The starting design is an 80-residue minibinder against UPF0434 protein CC117_29910.

Starting binder: SRYIATLYRERGDVVEILAVFRIASESHLEKAARYMVKYYLRDLSETDVLNALIEARRTLGRRRFRHDGNDVIWVEFQPQ

Target: MSLDPLLLEILACPCPDHAPLREETLDGAPVLVCESCGLAFPVRDDIPVMLLDEAKPFPAPAGSAS

Backbone model:
């Protein structure tokens, strides 16, 4: 299950930059990744958990696309 | 104009962010209101929440939606 694309248009990271979020997959589950700080926020029961304490760095894919 | 709307829940001395919205149009307010009612404010009408968001954006103030004992849900707008 994934978030409504229209919701993704309006959601922002709680970091001071309030940067856009993109949907990614981590361990087979959706997360929202901040395009500024790189934190991945979990999505539980189709609800984004927008807590900095629940976020963790999203793995950087630099040079790993093959 | 663009705004940031931050939805908070305060439980005792702990304040947590439930969602942050980027608001650039009335359509964005409508989507935010629908989301808030669906997940956090299920006892309120979508229209009432939308009207409260419109007022909170205009005043750049805090708008409280729920106050049950120590559990408070409120929104705050700031210009981006």
């Amino acid at each position: 299950m994934s978030l409504d694309p229209l919701l993704l248009e309006i959601l922002a990271c709680p970091c001071p930059d309030h940067a856009p979020l993109r949907e990614e997959t981590l361990d087979g589950a959706p997360v929202l990744v901040c395009e500024s700080c790189g934190l991945a926020f979990p999505v539980r029961d189709d609800i984004p958990v927008m807590l900095l304490d629940e976020a963790k760095p999203f793995p950087a894919p630099a040079g790993s696309a093959s | 104009s663009r705004y940031i709307a931050t939805l908070y829940r305060e439980r005792g001395d702990v304040v947590e962010i439930l969602a942050v919205f980027r608001i650039a149009s009335e359509s964005h307010l409508e989507k935010a209101a629908r989301y808030m009612v669906k997940y956090y404010l299920r006892d309120l009408s979508e229209t009432d929440v939308l009207n409260a968001l419109i007022e909170a954006r205009r005043t750049l103030g805090r708008r409280r939606f729920r106050h049950d004992g120590n559990d408070v849900i409120w929104v705050e707008f700031q210009p981006q």

The binder's second strand pairs with the target backbone, Val20 hydrogen-bonding to target Ala12 and Arg22 to target Ile10. Its first helix covers target Leu6, Leu7 and Ile10 and reaches the loop carrying Ile47 and Pro48. All structures and outcomes here come from computation, not experiment. Each round changes the parent, the best binder so far.

Problem: Assume histidine 28 to asparagine is introduced where the binder's helix meets target Ile10. Is binding predicted to drop?

Solution: No, it is predicted to stay level, so the parent stands. Asparagine keeps the contact, which apparently needs no ring.

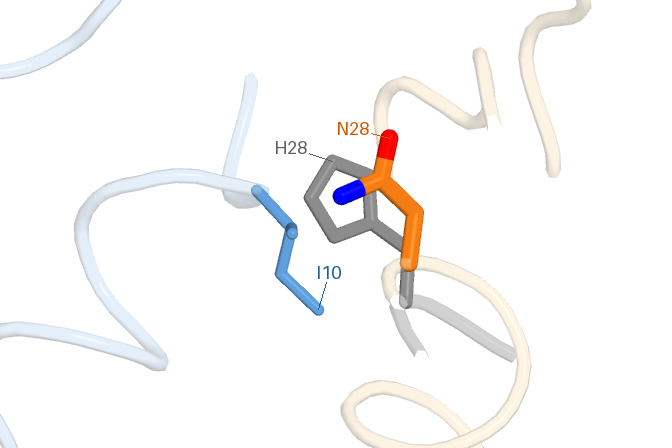
Histidine 28 to asparagine beside target Ile10, with the old side chain gray, the new orange and the target blue. Each close-up shows one of several predicted models, with close polar atoms joined by dashes; the discussion ignores those that don't recur across predictions.

Problem: Binder Tyr35, on the same helix, rests against target Leu7 and Pro48. Is tyrosine 35 to phenylalanine better, worse or the same?

Solution: About the same, by prediction. Phenylalanine retains both contacts, suggesting that the hydroxyl adds little in this parent.

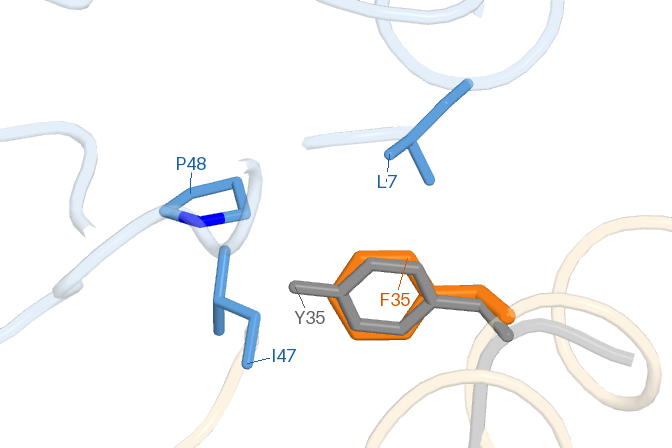
Tyrosine 35 to phenylalanine, with target Leu7, Ile47 and Pro48.

Problem: On the binder's second strand, Phe21 touches target Ile10 and Leu11. Would phenylalanine 21 to isoleucine improve the binder?

Solution: Probably not; it looks unchanged. Isoleucine loses target Leu11, but shifts elsewhere, including a salt bridge from binder Lys38 to target Asp4, may compensate.

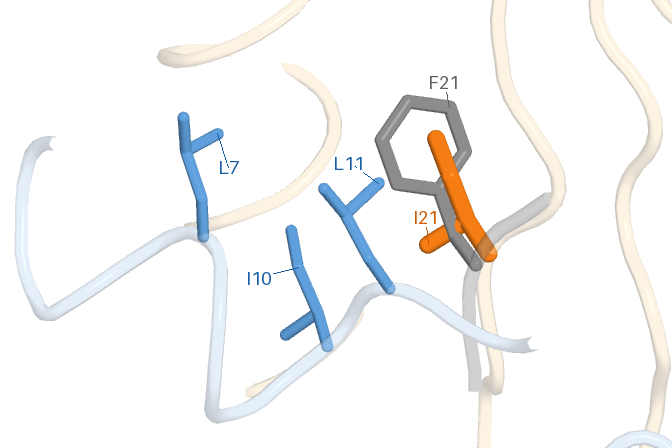
Phenylalanine 21 to isoleucine, with target Leu7, Ile10 and Leu11.

Problem: Assume tyrosine 35 to phenylalanine, over target Leu7 and Pro48, comes with glutamine 80 to asparagine, at the tail grazing target His18. Is binding predicted to drop?

Solution: No, it is predicted to hold. Both changes are conservative, and both positions keep their contacts.

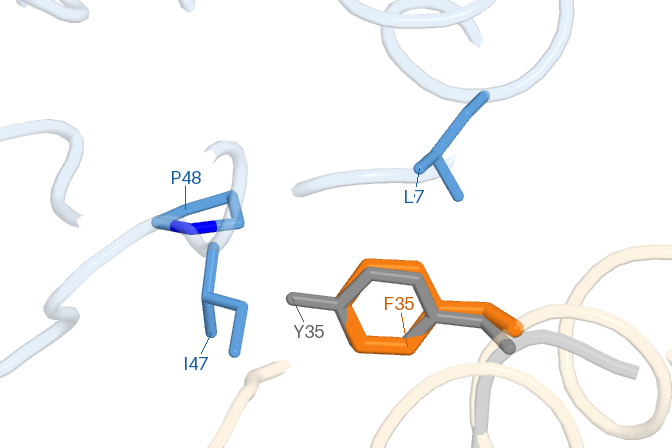
Tyrosine 35 to phenylalanine, near target Leu7, Ile47 and Pro48.

Problem: Tyrosine 35 to tryptophan enlarges the ring facing target Leu7 and Pro48. Is this better, worse or the same?

Solution: The prediction is about the same. Tryptophan also reaches target Leu3 and Leu11, so wider contact need not bring a gain.

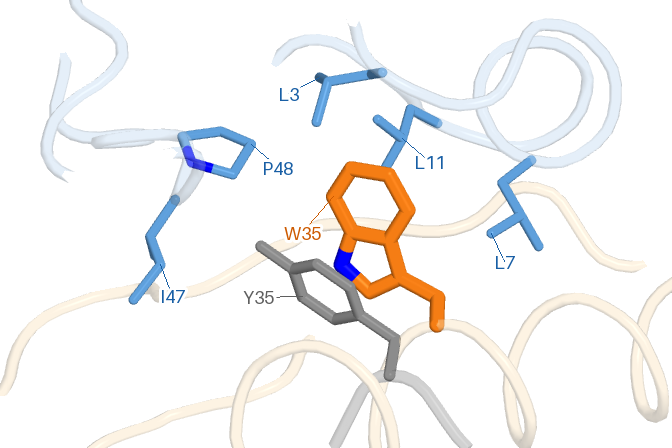
Tyrosine 35 to tryptophan, with target Leu3, Leu7, Leu11, Ile47 and Pro48.

Problem: Lys31, in the binder's first helix, lies against target Leu6 and Ile10. Would lysine 31 to glycine make the binder better?

Solution: Probably, yes, and this becomes the parent. Glycine only brushes the target helix, while binder His28 gains contact with target Glu9 and binder Leu18 with target Leu51. Removing a long, charged side chain from a hydrophobic surface may let the proteins settle together.

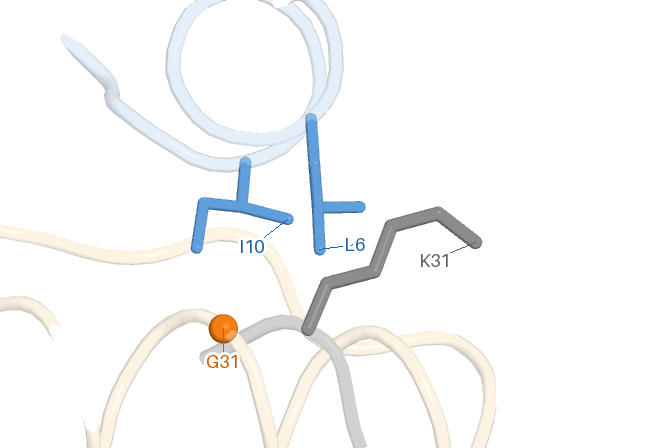
Lysine 31 to glycine, with target Leu6 and Ile10.

Problem: Assume two strand changes, isoleucine 4 to leucine and isoleucine 17 to leucine. The first isoleucine grazes target His18, the second target Pro14, Met50 and Leu51. Is binding predicted to drop?

Solution: Yes, a drop is predicted. The leucines sit more firmly on target His18 and Pro14 respectively, so contacts do not explain it. Isoleucine's stronger preference for strands may matter at either position.

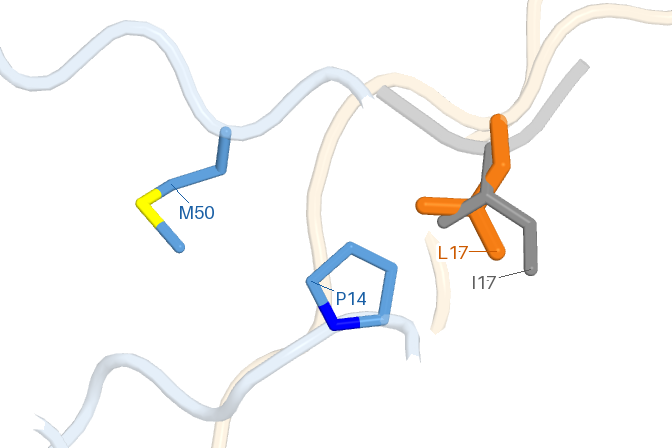
Isoleucine 17 to leucine, with target Pro14 and Met50.

Problem: Val72, on the binder's fourth strand, has no lasting target contact. Is valine 72 to leucine better, worse or the same?

Solution: About the same in the model. Leucine also stays clear of the interface.

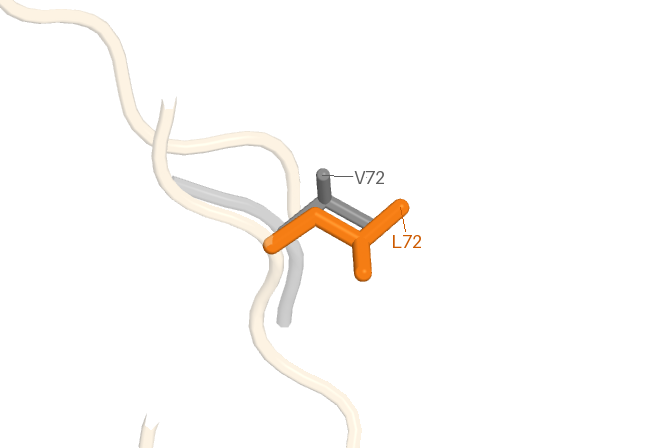
Valine 72 to leucine, with no target residue close enough to draw.

Problem: Gln78, on that strand, likewise lacks a consistent target partner. Would glutamine 78 to serine help?

Solution: Probably not; it looks unchanged, likely because serine finds no partner either.

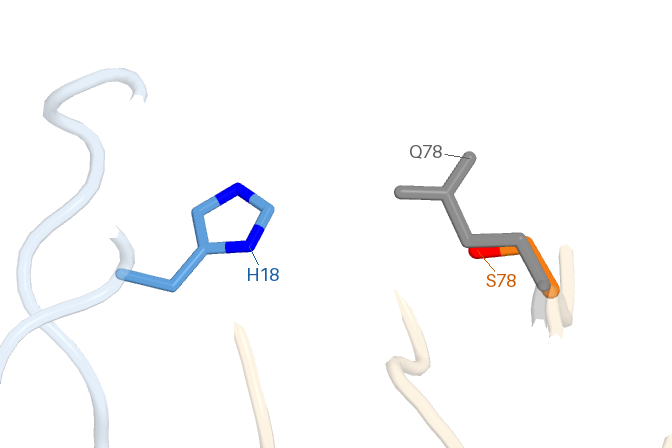
Glutamine 78 to serine, with target His18.

Problem: Assume glutamate 16 to asparagine and arginine 22 to glutamate, both on the second strand. Binder Glu16 sits near the like-charged target Asp53. Binder Arg22 hydrogen-bonds to the target backbone at Glu9, Ile10 and Leu11 and touches target Ala12 and Pro20. Is binding predicted to drop?

Solution: Yes, it is predicted to fall. Asn16 makes no lasting contact, and Glu22 keeps only the backbone pairing with target Ile10. Losing arginine's reach may outweigh any relief of repulsion, though neither change is tested alone.

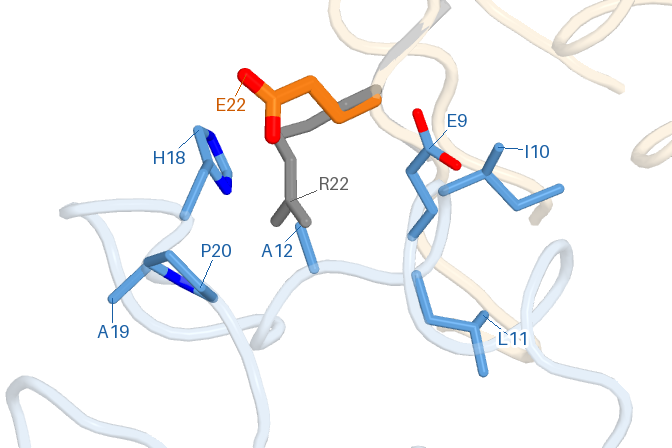
Arginine 22 to glutamate, with target Glu9 through Ala12 and His18 through Pro20.

Problem: Binder Val20 pairs with target Ala12 and nestles against it and His18. Is valine 20 to tyrosine better, worse or the same?

Solution: Far worse, by prediction. Tyrosine keeps those contacts and adds target Pro14, but binder Leu18 and His28 lose their packing against target Leu51 and Glu9. The bulky ring may wedge the interface out of position.

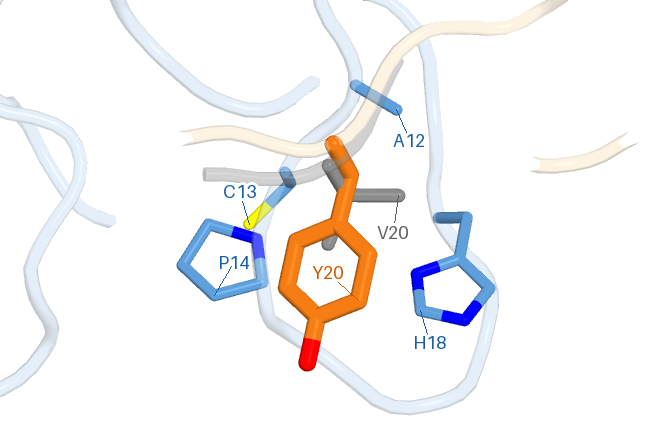
Valine 20 to tyrosine, with target Ala12, Cys13, Pro14 and His18.

Problem: Would valine 20 to methionine, a more flexible option beside target Ala12 and His18, improve the binder?

Solution: Probably not; it looks worse. Methionine also adds target Pro14, while binder Tyr39 loses target Val49. The site seems to prefer a compact, strand-favoring side chain.

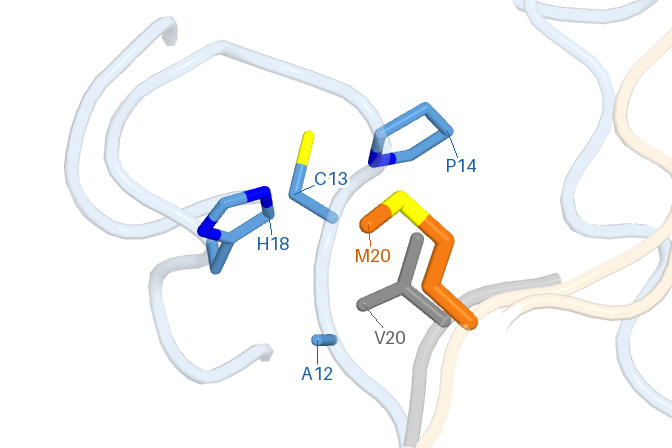
Valine 20 to methionine, with target Ala12, Cys13, Pro14 and His18.

Problem: Assume tyrosine 39 to asparagine, where the binder's first helix leans on target Ile47 and Val49. Is binding predicted to drop?

Solution: No, it is predicted to rise, making this the new parent. Asparagine only skims target Ile47 and Pro48. A smaller residue may let the helix fit this loop better.

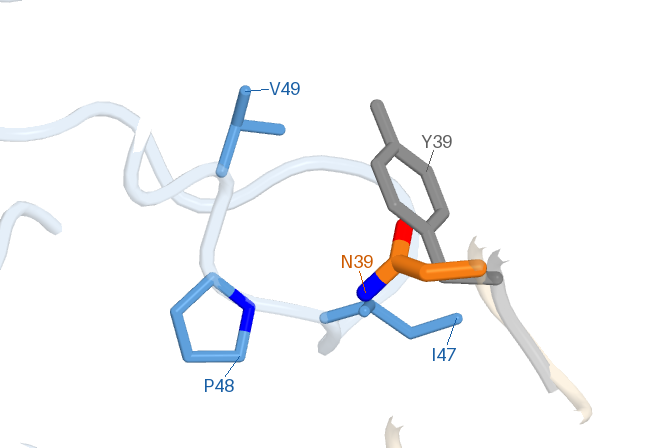
Tyrosine 39 to asparagine, with target Ile47, Pro48 and Val49.

Problem: Leu18, on the binder's second strand, touches target Leu51. Is leucine 18 to lysine better, worse or the same?

Solution: It is predicted to be worse. Lysine still reaches target Leu51, but its charge probably suits that hydrophobic neighbor poorly.

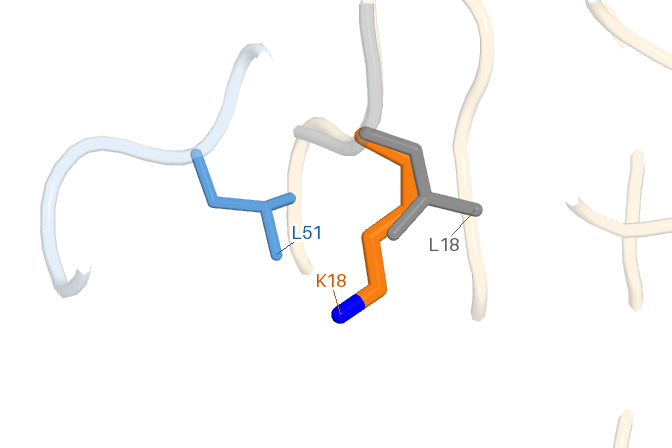
Leucine 18 to lysine, with target Leu51.

Problem: Binder His28 hydrogen-bonds to target Glu9 and touches Ile10. Binder Tyr35 now lies among target Leu7, Leu11, Ile47 and Pro48, hydrogen-bonding to the proline's backbone. Would histidine 28 to glutamine with tyrosine 35 to phenylalanine help?

Solution: Probably not; the pair looks worse. Glutamine preserves histidine's contacts, whereas phenylalanine loses the hydrogen bond and target Ile47. The hydroxyl may matter in this parent, although the paired changes leave that unproven.

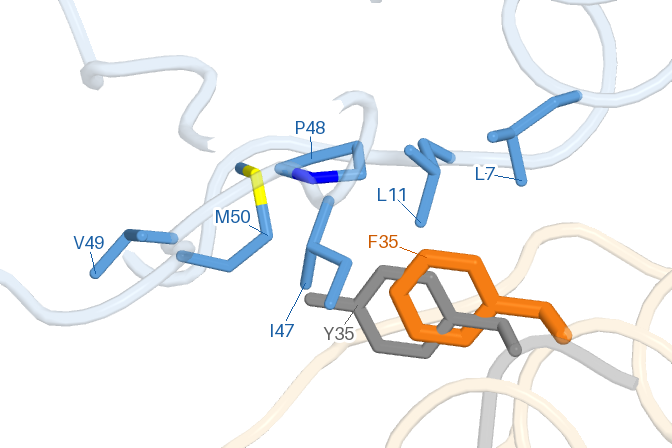
Tyrosine 35 to phenylalanine, with target Leu7, Leu11 and Ile47 through Met50.

Problem: Assume tyrosine 35 to tryptophan alone, in that pocket of target Leu7, Leu11, Ile47 and Pro48. Is binding predicted to drop?

Solution: Yes, it is predicted to weaken. Tryptophan retains only target Leu7 and loses the hydrogen bond. It was tolerated before Gly31 and Asn39 entered the binder, so the fit has probably become more specific to tyrosine.

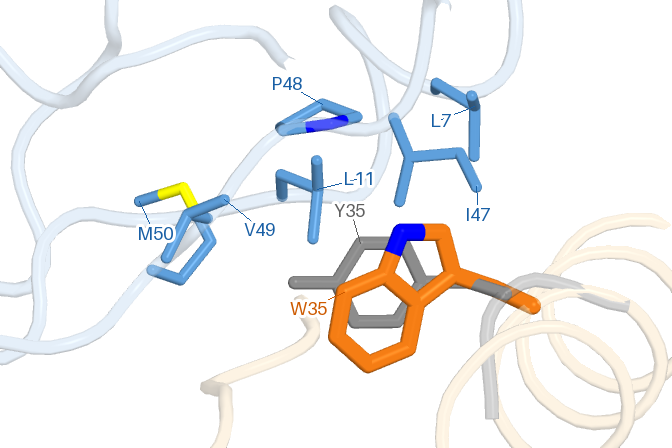
Tyrosine 35 to tryptophan, with target Leu7, Leu11 and Ile47 through Met50.

Problem: In this parent, Arg22 pairs with the backbone of target Ile10 and rests on target Ala12. Is arginine 22 to leucine better, worse or the same?

Solution: About the same, as modelled. Leucine keeps both interactions, so a positive charge appears unnecessary here.

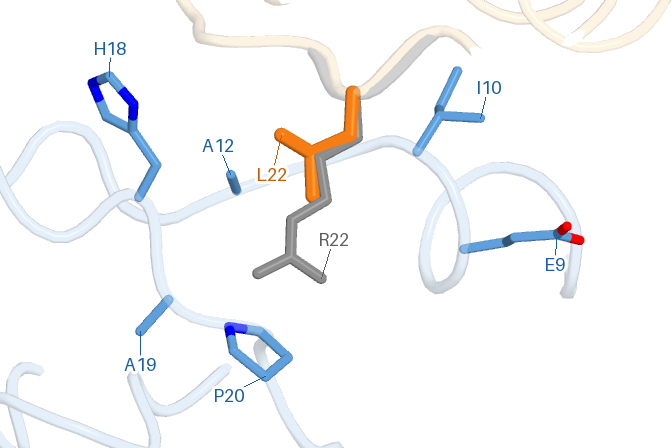
Arginine 22 to leucine, with target Glu9, Ile10, Ala12 and His18 through Pro20.

Problem: Neither Asp13, in a binder loop, nor Val72, on its fourth strand, consistently meets the target. Would aspartate 13 to glycine with valine 72 to leucine make the binder better?

Solution: Probably, yes, and both are kept. Neither new residue engages the target, so contacts offer no explanation. Leu72 alone was neutral in an earlier parent, hinting that glycine eases the loop, but a joint effect remains possible.

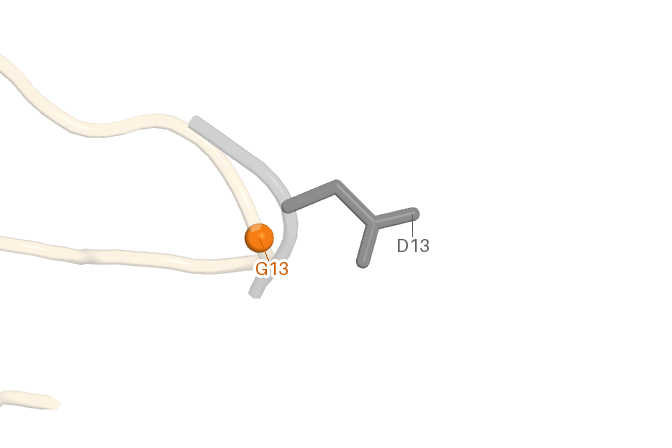
Aspartate 13 to glycine, with no target residue close enough to draw.

The best design combines aspartate 13 to glycine, lysine 31 to glycine, tyrosine 39 to asparagine and valine 72 to leucine. Its predicted binding is far better than that of the start, and its interface is modelled with confidence.

Final binder: SRYIATLYRERGGVVEILAVFRIASESHLEGAARYMVKNYLRDLSETDVLNALIEARRTLGRRRFRHDGNDLIWVEFQPQ

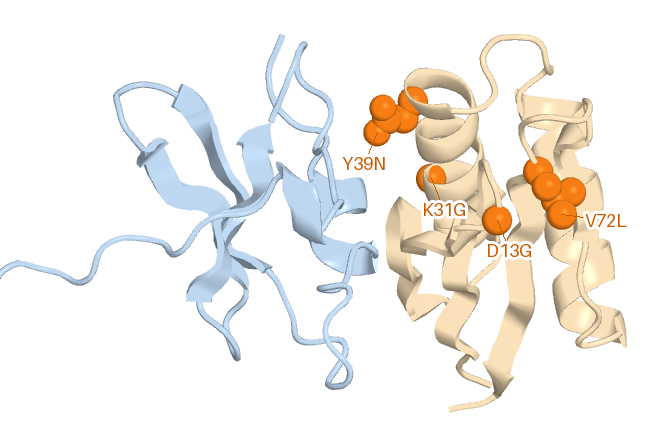
The final complex, with the target pale blue, the binder pale orange and side chains that differ from the start as orange spheres.

The predictions favor a binder strand that pairs with target Ala12 and Ile10 through positions 20 and 22. Position 20 does best with compact valine, while 22 accepts arginine or leucine, with glutamate suspect. Hydrophobic side chains suit position 21, over target Ile10, and position 18, beside target Leu51.

On the binder's helix, they favor glycine at 31 and asparagine at 39, flanking a tyrosine at 35 whose ring meets target Leu7, Leu11 and Ile47. In the final model, binder Tyr35 and Asn39 both hydrogen-bond to the backbone of target Pro48, and binder His28 to target Glu9. The predictions discourage bulk at 20 or 39, lysine at 18 or 31, and replacing Tyr35 once its neighbors are small.